# Nanobody edits at a strand-and-helix surface of ribonuclease P protein

A phenylalanine on a β-strand marks the middle of this site on the ribonuclease P protein component of a Chlamydiota bacterium. Around it lie polar strand residues, a few aliphatic side chains and several positive charges. The structures and binding effects described here come from a predictive model and are plausible estimates, not measurements.

Target sequence: MSRLKTNGEYRHLRSHSQSHFGQWIIIDYARFSNEESRYGITVTKKFGKAHERNRFKRIVREAFRLAPLPEGIWMNIRPLKKPQSTLDIKSDLDGFHTQQRAKTSC

Starting nanobody: QVQLVESGGSLVQPGGSLRLSCAASGRGSNIYAAGWFRQAPGKEREFVAAINLKNGMTNYADSAKGRFTLSRDNTKNTVYLQMNSLKPDDTAVYYCAAEVRLPDDLKWPDDVYWGQGTQVTVSS

Computed backbone of the complex, before any changes:
């Protein structure tokens, strides 16, 4: 699973994105069939100090290592509440994955 | 400026029902996603339910599944939480959070706003 890196990639996601609210994070996402899944992280100064923002980015990256999503989804992860651990983020990612699988089965 | 206003909180008996509303103000504003959270005294604010208004997908906390239903009035820029079979454990201040976009705003990601909360009390 790759990272979103360029302004062009973020703009491409923006043009098709929808938002999923979880307990700890918001996932801005779009489906791009037959493409590698990618994710980015957006955290602003309103969330907290630099060390808090960096911790958020770190636990999001670790959550993706533990529970990678299926291919064909581009995502931007941003905080809704301050998570206590990687497991909080993983819980939201698992819930998102379950919802996305249910909708594609219909 | 965008404001979210919750309403509908009340005192009800166990087994009763309430409908909460969350309305976004601001000329031409639109809600694109919304969620309900609640905070009981002495506890952390917790997730209840959320809706993606572009595709209608919903997700519910385990405590809400089967009892709570989200809906939207497309003409009023308002999201509703219908709460049935209420229990004393549902007692909390309920907060709405919503992703709102103003007309001609090209900013992304959209800002998320929180309401002031509405009190729900379920007592036997």
């Amino acid at each position: 699973m790759s990272r979103l890196k360029t302004n062009g990639e973020y703009r491409h996601l923006r043009s098709h994105s929808q938002s999923h609210f979880g307990q700890w994070i918001i996932i801005d996402y779009a489906r791009f069939s037959n493409e590698e899944s990618r994710y980015g992280i957006t955290v602003t100064k309103k969330f907290g100090k630099a060390h808090e923002r960096n911790r958020f980015k770190r636990i999001v990256r670790e959550a993706f290592r533990l529970a990678p999503l299926p291919e064909g989804i581009w995502m931007n992860i941003r905080p809704l509440k301050k998570p206590q651990s990687t497991l909080d983020i993983k819980s939201d990612l698992d819930g998102f994955h379950t919802q996305q699988r249910a909708k594609t089965s219909c | 400026q965008v404001q979210l206003v919750e309403s509908g909180g009340s005192l009800v008996q166990p087994g009763g029902s309430l409908r909460l509303s969350c309305a976004a103000s601001g000329r031409g504003s639109n809600i694109y996603a919304a969620g309900w959270f609640r905070q009981a005294p002495g506890k952390e604010r917790e997730f209840v339910a959320a809706i993606n208004l572009k595709n209608g997908m919903t997700n519910y906390a385990d405590s809400a599944k089967g009892r709570f239903t989200l809906s939207r009035d497309n003409t009023k820029n308002t999201v509703y939480l219908q709460m049935n079979s209420l229990k004393p454990d549902d007692t909390a201040v309920y907060y709405c959070a919503a992703e709102v976009r103003l007309p001609d705003d090209l900013k992304w990601p959209d800002d998320v706003y929180w309401g002031q909360g509405t009190q729900v009390t379920v007592s036997s």

Residues are numbered sequentially along each chain, not by an antibody convention. Initially, binder Ala33, Ala50 and Glu99 surround the central target residue, Phe21. CDR2 reaches target Gln18, Tyr29 and the helix bearing Gln99 and Lys103, while Trp108 of CDR3 lies against the target helix bearing Tyr10, Leu13 and Arg14. Each trial modifies the working design, the best so far, and is compared with it.

## 1. A33L/M57A

A33L/M57A is predicted to be damaging and is dropped. In CDR1, Leu33 touches target Ser19 and Phe21 as alanine did. In CDR2, Ala57 gives up methionine's packing on target Gln99 and only grazes Lys103. Binder Asn52 also trades its hydrogen bonds to target Gln18 and Tyr29 for the Ser19 backbone. Either crowding by leucine or lost helix packing could be responsible.

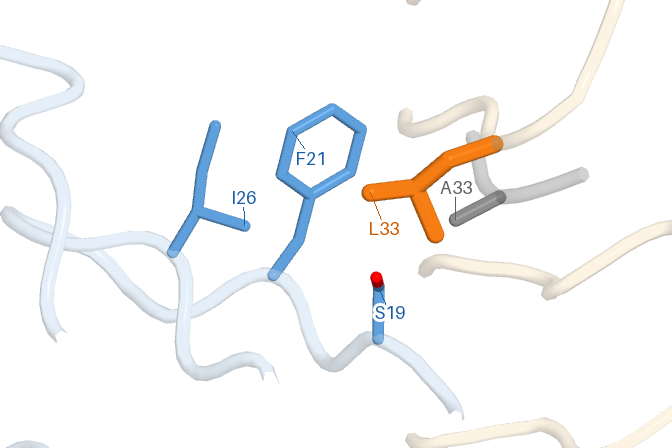
A33L beside target Ser19, Phe21 and Ile26, with the old side chain gray, the new one orange and target residues blue. These views use one predicted model apiece and draw its polar contacts as dashes; a bond that most other predictions lack is treated as absent in the text.

## 2. T58Y/V112I

With T58Y/V112I, predicted affinity is lower, and the starting design stays. CDR2 Tyr58 retains the backbone hydrogen bond to target Gln99, and CDR3 Ile112 still meets target Ile26. Elsewhere, binder Arg101 gains hydrogen bonds while framework Phe37 leaves target Leu80. These mixed changes single out neither enlargement.

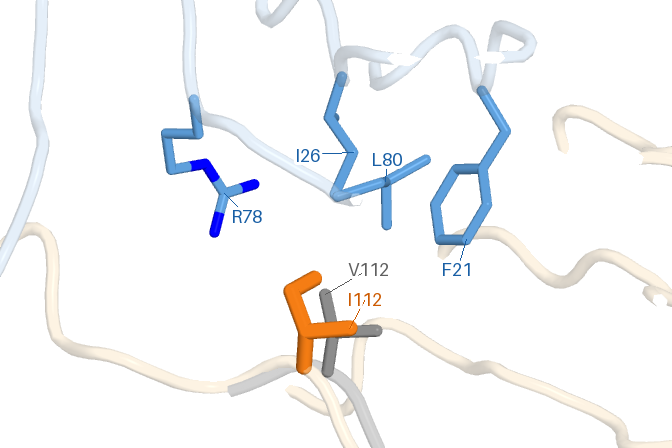
V112I with target Phe21, Ile26, Arg78 and Leu80.

## 3. Y32K

Y32K is predicted to be advantageous and enters the working design. Neither tyrosine nor lysine at this CDR1 position holds a steady contact with the target. Binder Phe37 gains packing against target Lys81, while binder Lys54 and Pro109 lose contacts with target Ser17 and Thr42, respectively. The contacts do not explain the gain.

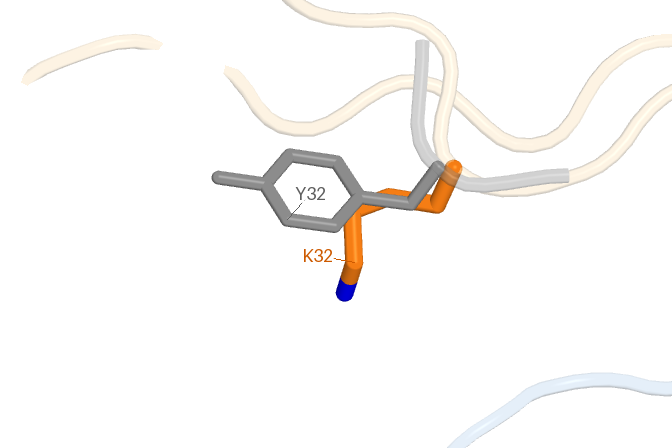
Y32K, with no target residue near enough to draw.

## 4. A33V/E99I

Predicted affinity is higher with A33V/E99I, and both edits are carried forward. CDR3 Glu99 had a hydrogen bond to target Ser19 and a salt bridge to Arg78, but sat near the target's negatively charged Asp28. Ile99 instead rests against target Ser19, Phe21 and Ile26. Binder Val33 keeps alanine's partners, and binder Lys32 now hydrogen-bonds to target Ser17 and Ser19 and lies against Gln18. Better nonpolar cover for Phe21 and relief of charge repulsion probably outweigh the lost salt bridge, although the edits' contributions cannot be separated.

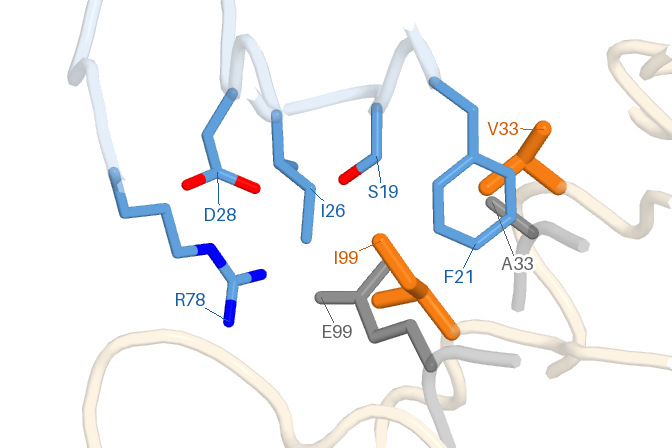
A33V/E99I among target Ser19, Phe21, Ile26, Asp28 and Arg78.

## 5. M57S

M57S is predicted to be tolerated, without a gain, so methionine stays. Serine at this CDR2 position preserves contact with target Gln99 and Lys103 and adds a hydrogen bond to the glutamine. A small polar group can apparently substitute for a long nonpolar one beside this helix.

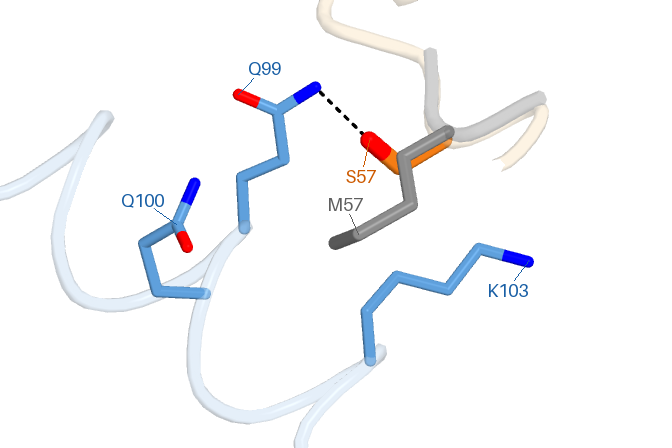
M57S near target Gln99, Gln100 and Lys103.

## 6. N55D/K107S

N55D/K107S leaves predicted affinity about the same and is not retained. Where CDR2 Asn55 only brushed the target, aspartate forms a salt bridge with target Lys103. In CDR3, however, position 107 loses its backbone hydrogen bond to target Arg14, and Asp110 loses its salt bridge to that arginine. The changes may cancel, or each may matter little.

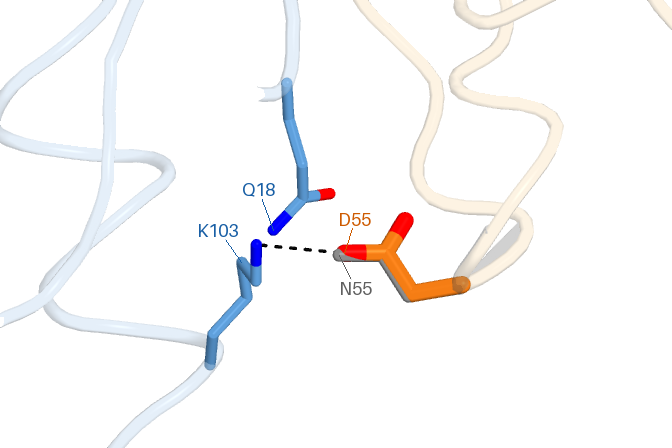
N55D with target Gln18 and Lys103.

## 7. K107S

Alone, K107S is predicted to be neutral, and lysine remains. Binder Ser107 keeps the hydrogen bond to target Arg14. That bond uses the binder's main chain, which is presumably why shortening the side chain and removing its charge has little effect.

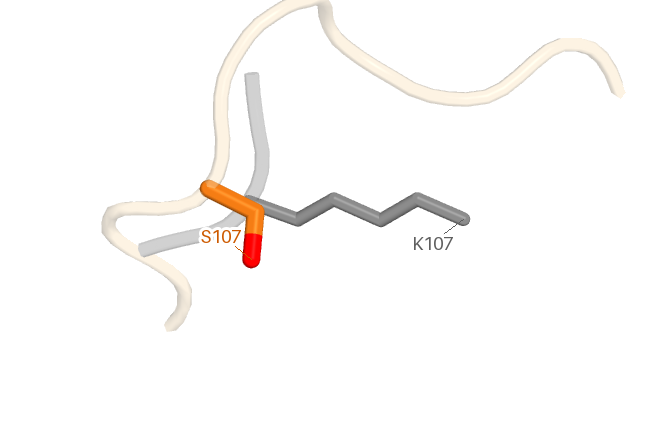
K107S, with no target residue within drawing distance.

## 8. L106S/K107S

Predicted affinity is essentially unchanged by L106S/K107S, which is set aside. CDR3 residue 106 only skims target Arg14 as either leucine or serine, and the backbone bond from binder residue 107 persists. Leucine's hydrophobic bulk seems to go unused here.

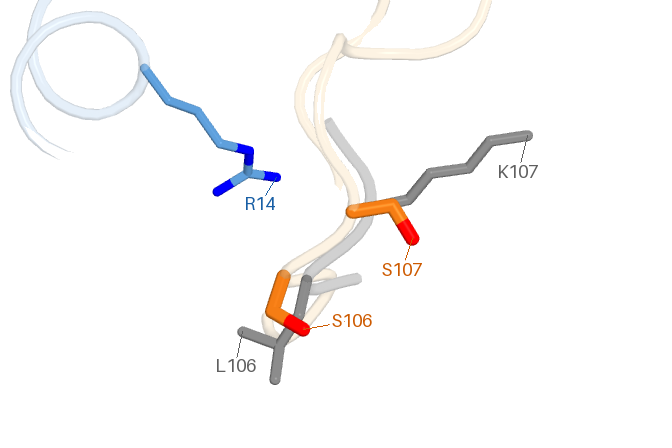
L106S/K107S beside target Arg14.

## 9. T58S/A97K

T58S/A97K gives lower predicted affinity and is discarded. Binder Ser58 maintains the backbone bond to target Gln99. At the base of CDR3, Lys97 reaches target Leu80 as well as alanine's partner, Phe21, but framework Phe37 and Phe47 both lose contact with that ring. A long, charged side chain may disrupt the aromatic cluster, though a cost from T58S cannot be excluded.

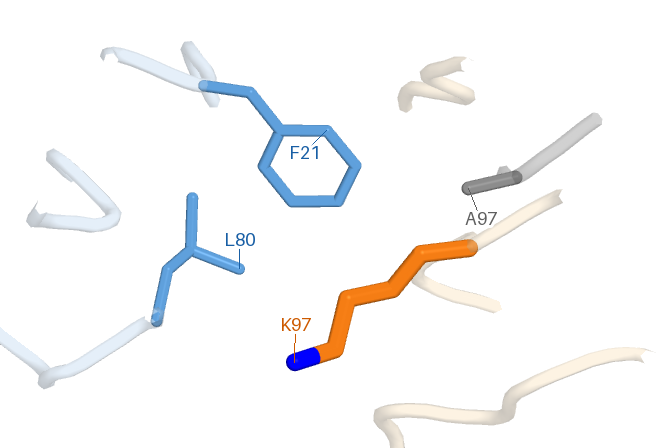
A97K with target Phe21 and Leu80.

## 10. N52F

N52F is predicted to be damaging, so asparagine is kept. CDR2 Asn52 hydrogen-bonds to target Gln18 and Tyr29, whereas phenylalanine has no polar side-chain group and makes only glancing contact with Gln18. Binder Asn59 also comes away from target His20. The rigid ring may fit this polar patch poorly and disturb its neighbors.

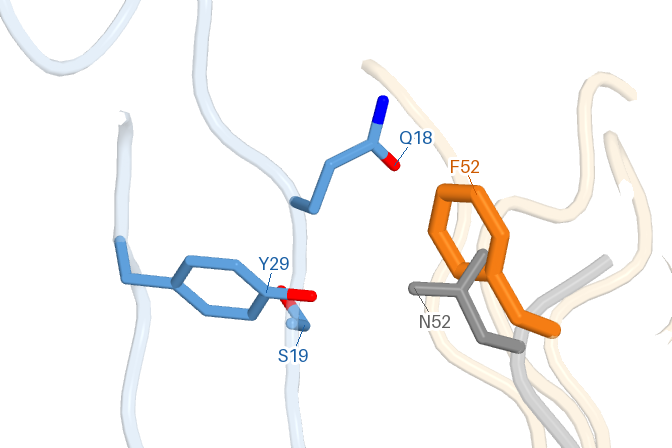
N52F near target Gln18, Ser19 and Tyr29.

## 11. K32R/N52L

With K32R/N52L, predicted affinity is far lower, and neither edit is kept. Binder Arg32 preserves lysine's charge but loses its hydrogen bonds to target Ser17 and Ser19, while binder Leu52 loses those to target Gln18 and Tyr29. Framework contacts with target Gly22 and Lys81 also disappear. Removing adjacent polar anchors may loosen the wider interface, but this trial alone cannot apportion the loss.

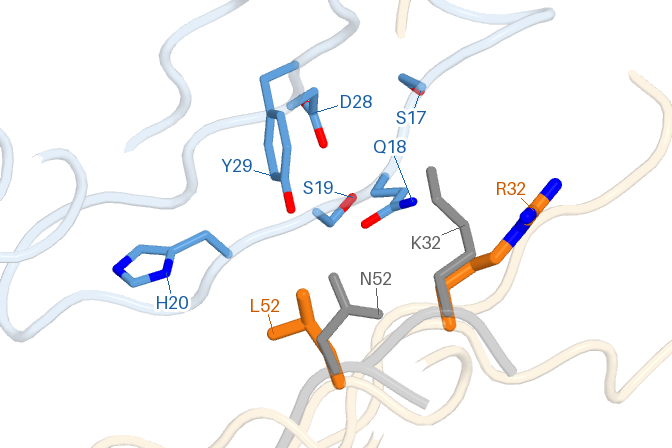
K32R/N52L facing target Ser17, Gln18, Ser19, His20, Asp28 and Tyr29.

## 12. G56D

G56D is predicted to be tolerated, and the working design is unchanged. This CDR2 position has no lasting target contact as either glycine or aspartate. CDR3 contacts with target Arg14 rearrange, but the added carboxylate finds no partner on the target.

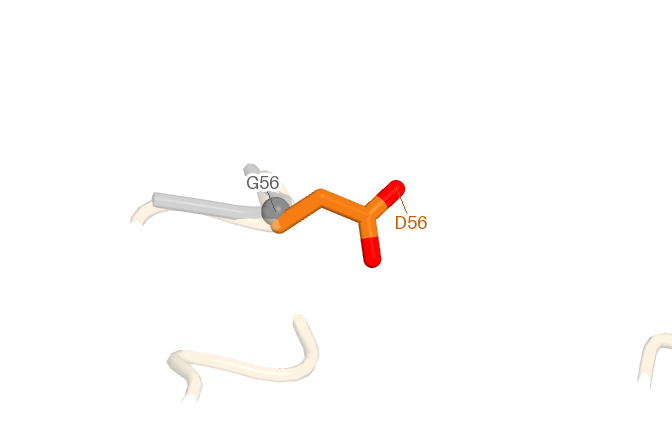
G56D, with no target residue close enough to appear.

## 13. K54I

K54I makes no clear difference to predicted affinity and is not adopted. Isoleucine settles against target Gln18, which the CDR2 lysine scarcely reached. Nonpolar contact with this polar side chain appears to be worth little.

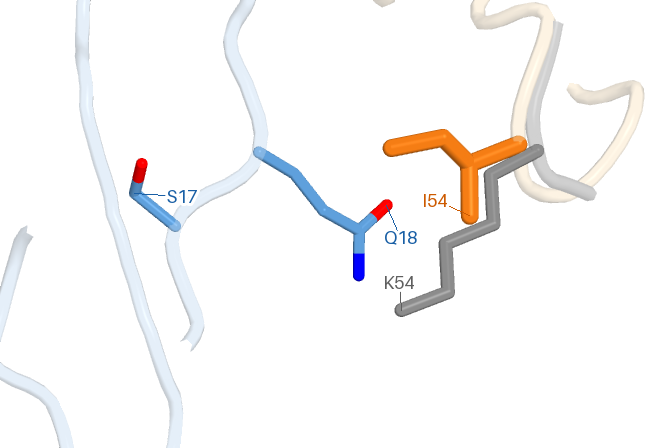
K54I beside target Ser17 and Gln18.

## 14. K107S/W108L

K107S/W108L is predicted to be tolerated but is not carried forward. Binder Trp108 spreads across target Tyr10, Leu13, Arg14, Ser17, Asp28 and Asn76. Leucine gives up that packing and makes a backbone hydrogen bond to Arg14, as binder residue 107 loses its own. New contacts with target Gln23 and Gln100 may compensate, but tryptophan's broad footprint seems to overstate its importance.

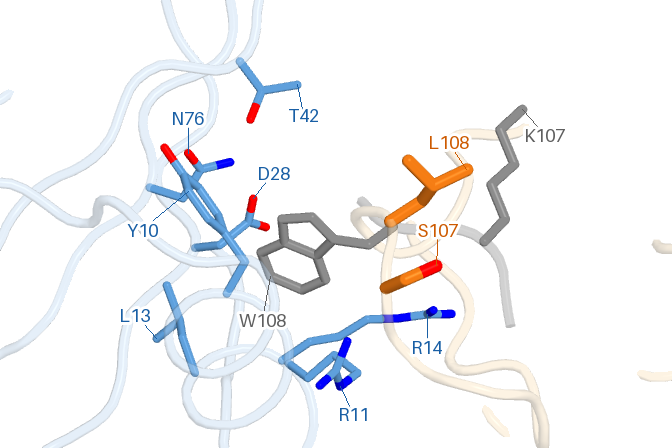
K107S/W108L with target Tyr10, Arg11, Leu13, Arg14, Asp28, Thr42 and Asn76.

## 15. N52L

With N52L alone, predicted affinity holds about level, and asparagine stays. Binder Leu52 sits loosely by target Gln18, Ser19 and Tyr29 without asparagine's hydrogen bonds, so those bonds appear dispensable. By inference, the loss in trial 10 reflects phenylalanine's size or shape, and the large loss in trial 11 stems from K32R, alone or in combination with N52L.

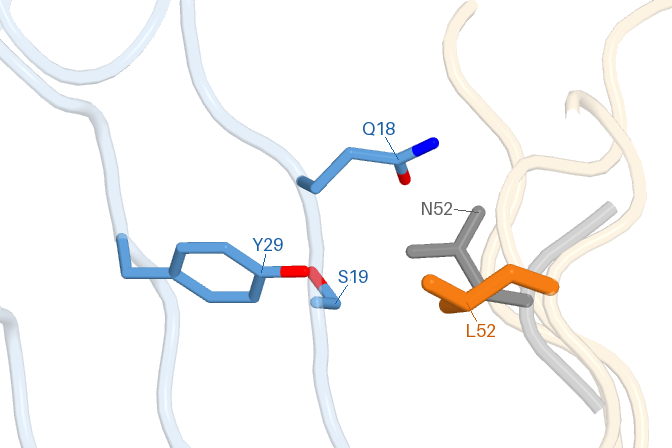
N52L near target Gln18, Ser19 and Tyr29.

## 16. L102P/K107L

The CDR3 pair L102P/K107L is predicted to be neutral and is left out. Pro102 lies more closely against target Arg14 than leucine did, and Leu107 preserves the backbone bond to it. Binder Arg101 withdraws from target Arg14 and Ser17, shedding both favorable contacts and a like-charge approach. The loop seems to have several comparable ways of meeting this helix.

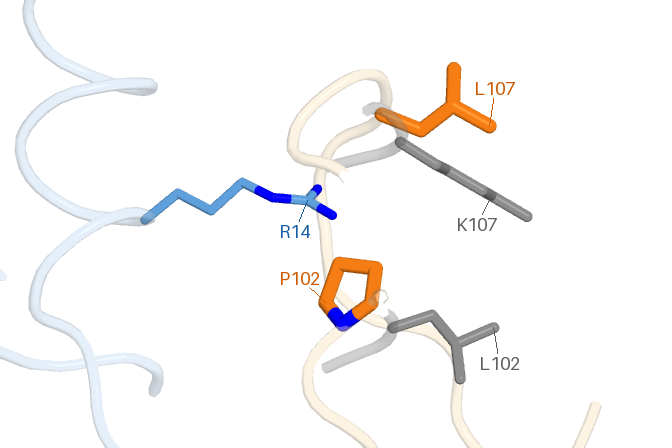
L102P/K107L around target Arg14.

## 17. R101W/D110N

After R101W/D110N, predicted affinity is much the same, so the working design stands. Binder Trp101 loses arginine's hydrogen bonds to target Arg14 and Ser17, and binder Asn110 loses the salt bridge to Arg14 and the backbone bond to target Arg78. Removing a positive charge beside Arg14 may offset this, as may a new salt bridge from binder Asp111 to Arg78.

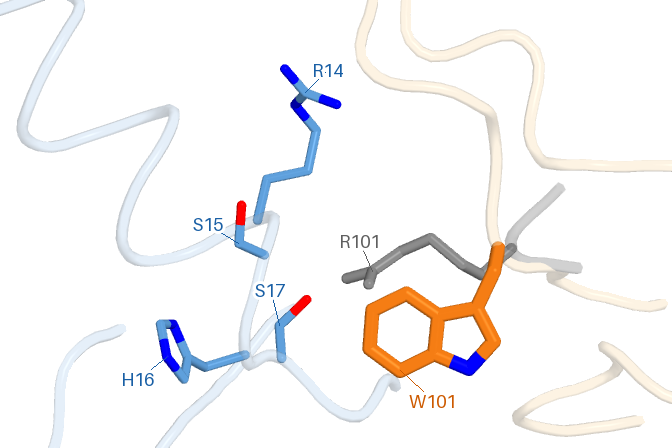
R101W alongside target Arg14, Ser15, His16 and Ser17.

## 18. K32F/I99Y

K32F/I99Y is predicted to be severely damaging and is rejected. Binder Phe32 cannot reproduce lysine's hydrogen bonds to target Ser17 and Ser19. Binder Tyr99 retains isoleucine's packing partners and adds hydrogen bonds to target Asp28 and Arg78, yet CDR3 loses contact with target Tyr10 and Thr42. The missing lysine, crowding by tyrosine, or both could account for the drop.

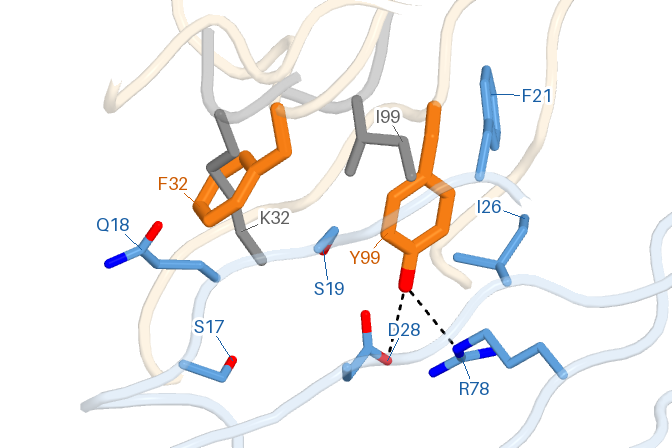
K32F/I99Y with target Ser17, Gln18, Ser19, Phe21, Ile26, Asp28 and Arg78.

## 19. A50V/T58I

Predicted affinity is much lower with A50V/T58I, and the pair is dropped. In CDR2, Val50 still touches target Phe21, but Ile58 loses the backbone bond to target Gln99. Framework Phe47 separates from target Phe21 and Gly22. Valine may overfill the space beside the ring, or isoleucine may shift the binder strand; the edits are not tested separately.

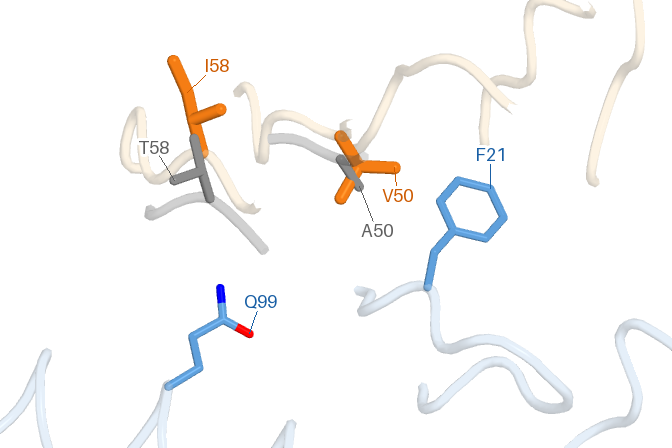
A50V/T58I with target Phe21 and Gln99.

## The final design and what the target favors

The best design carries Y32K/A33V/E99I. Its predicted affinity is far higher than that of the starting nanobody, and its interface is modelled with confidence.

Final sequence: QVQLVESGGSLVQPGGSLRLSCAASGRGSNIKVAGWFRQAPGKEREFVAAINLKNGMTNYADSAKGRFTLSRDNTKNTVYLQMNSLKPDDTAVYYCAAIVRLPDDLKWPDDVYWGQGTQVTVSS

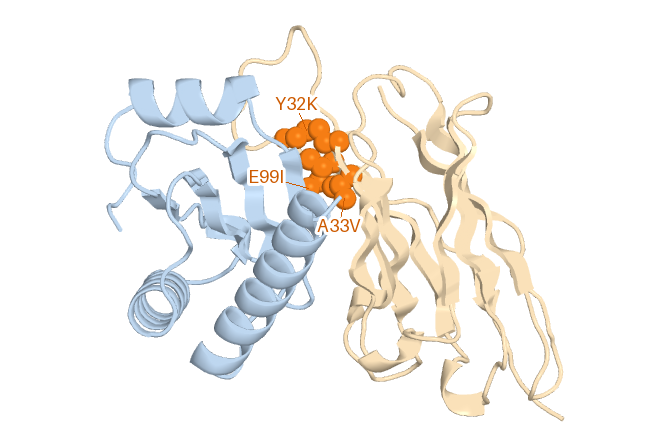
The final complex, with the target pale blue, the binder pale orange and the side chains changed by Y32K/A33V/E99I as orange spheres.

The predictions favor a close nonpolar enclosure of target Phe21, built from binder Val33, Ile99 and Val112, framework Phe37 and Phe47, and the small Ala50 and Ala97. Beside it, they favor lysine at binder position 32, which in the final design donates hydrogen bonds to target Ser17 and Ser19. Binder Thr58 is prudent to keep, although its replacements appear only in pairs.

The periphery is more permissive. Binder position 52 accepts asparagine or leucine, position 57 accepts methionine or serine, and the CDR3 stretch facing target Arg14 tolerates varied side chains without predicted gain.

The predictions argue against phenylalanine at binder position 52 and, on the evidence of paired edits, against replacing Lys32 or crowding target Phe21 with binder Leu33, Val50, Lys97 or Tyr99.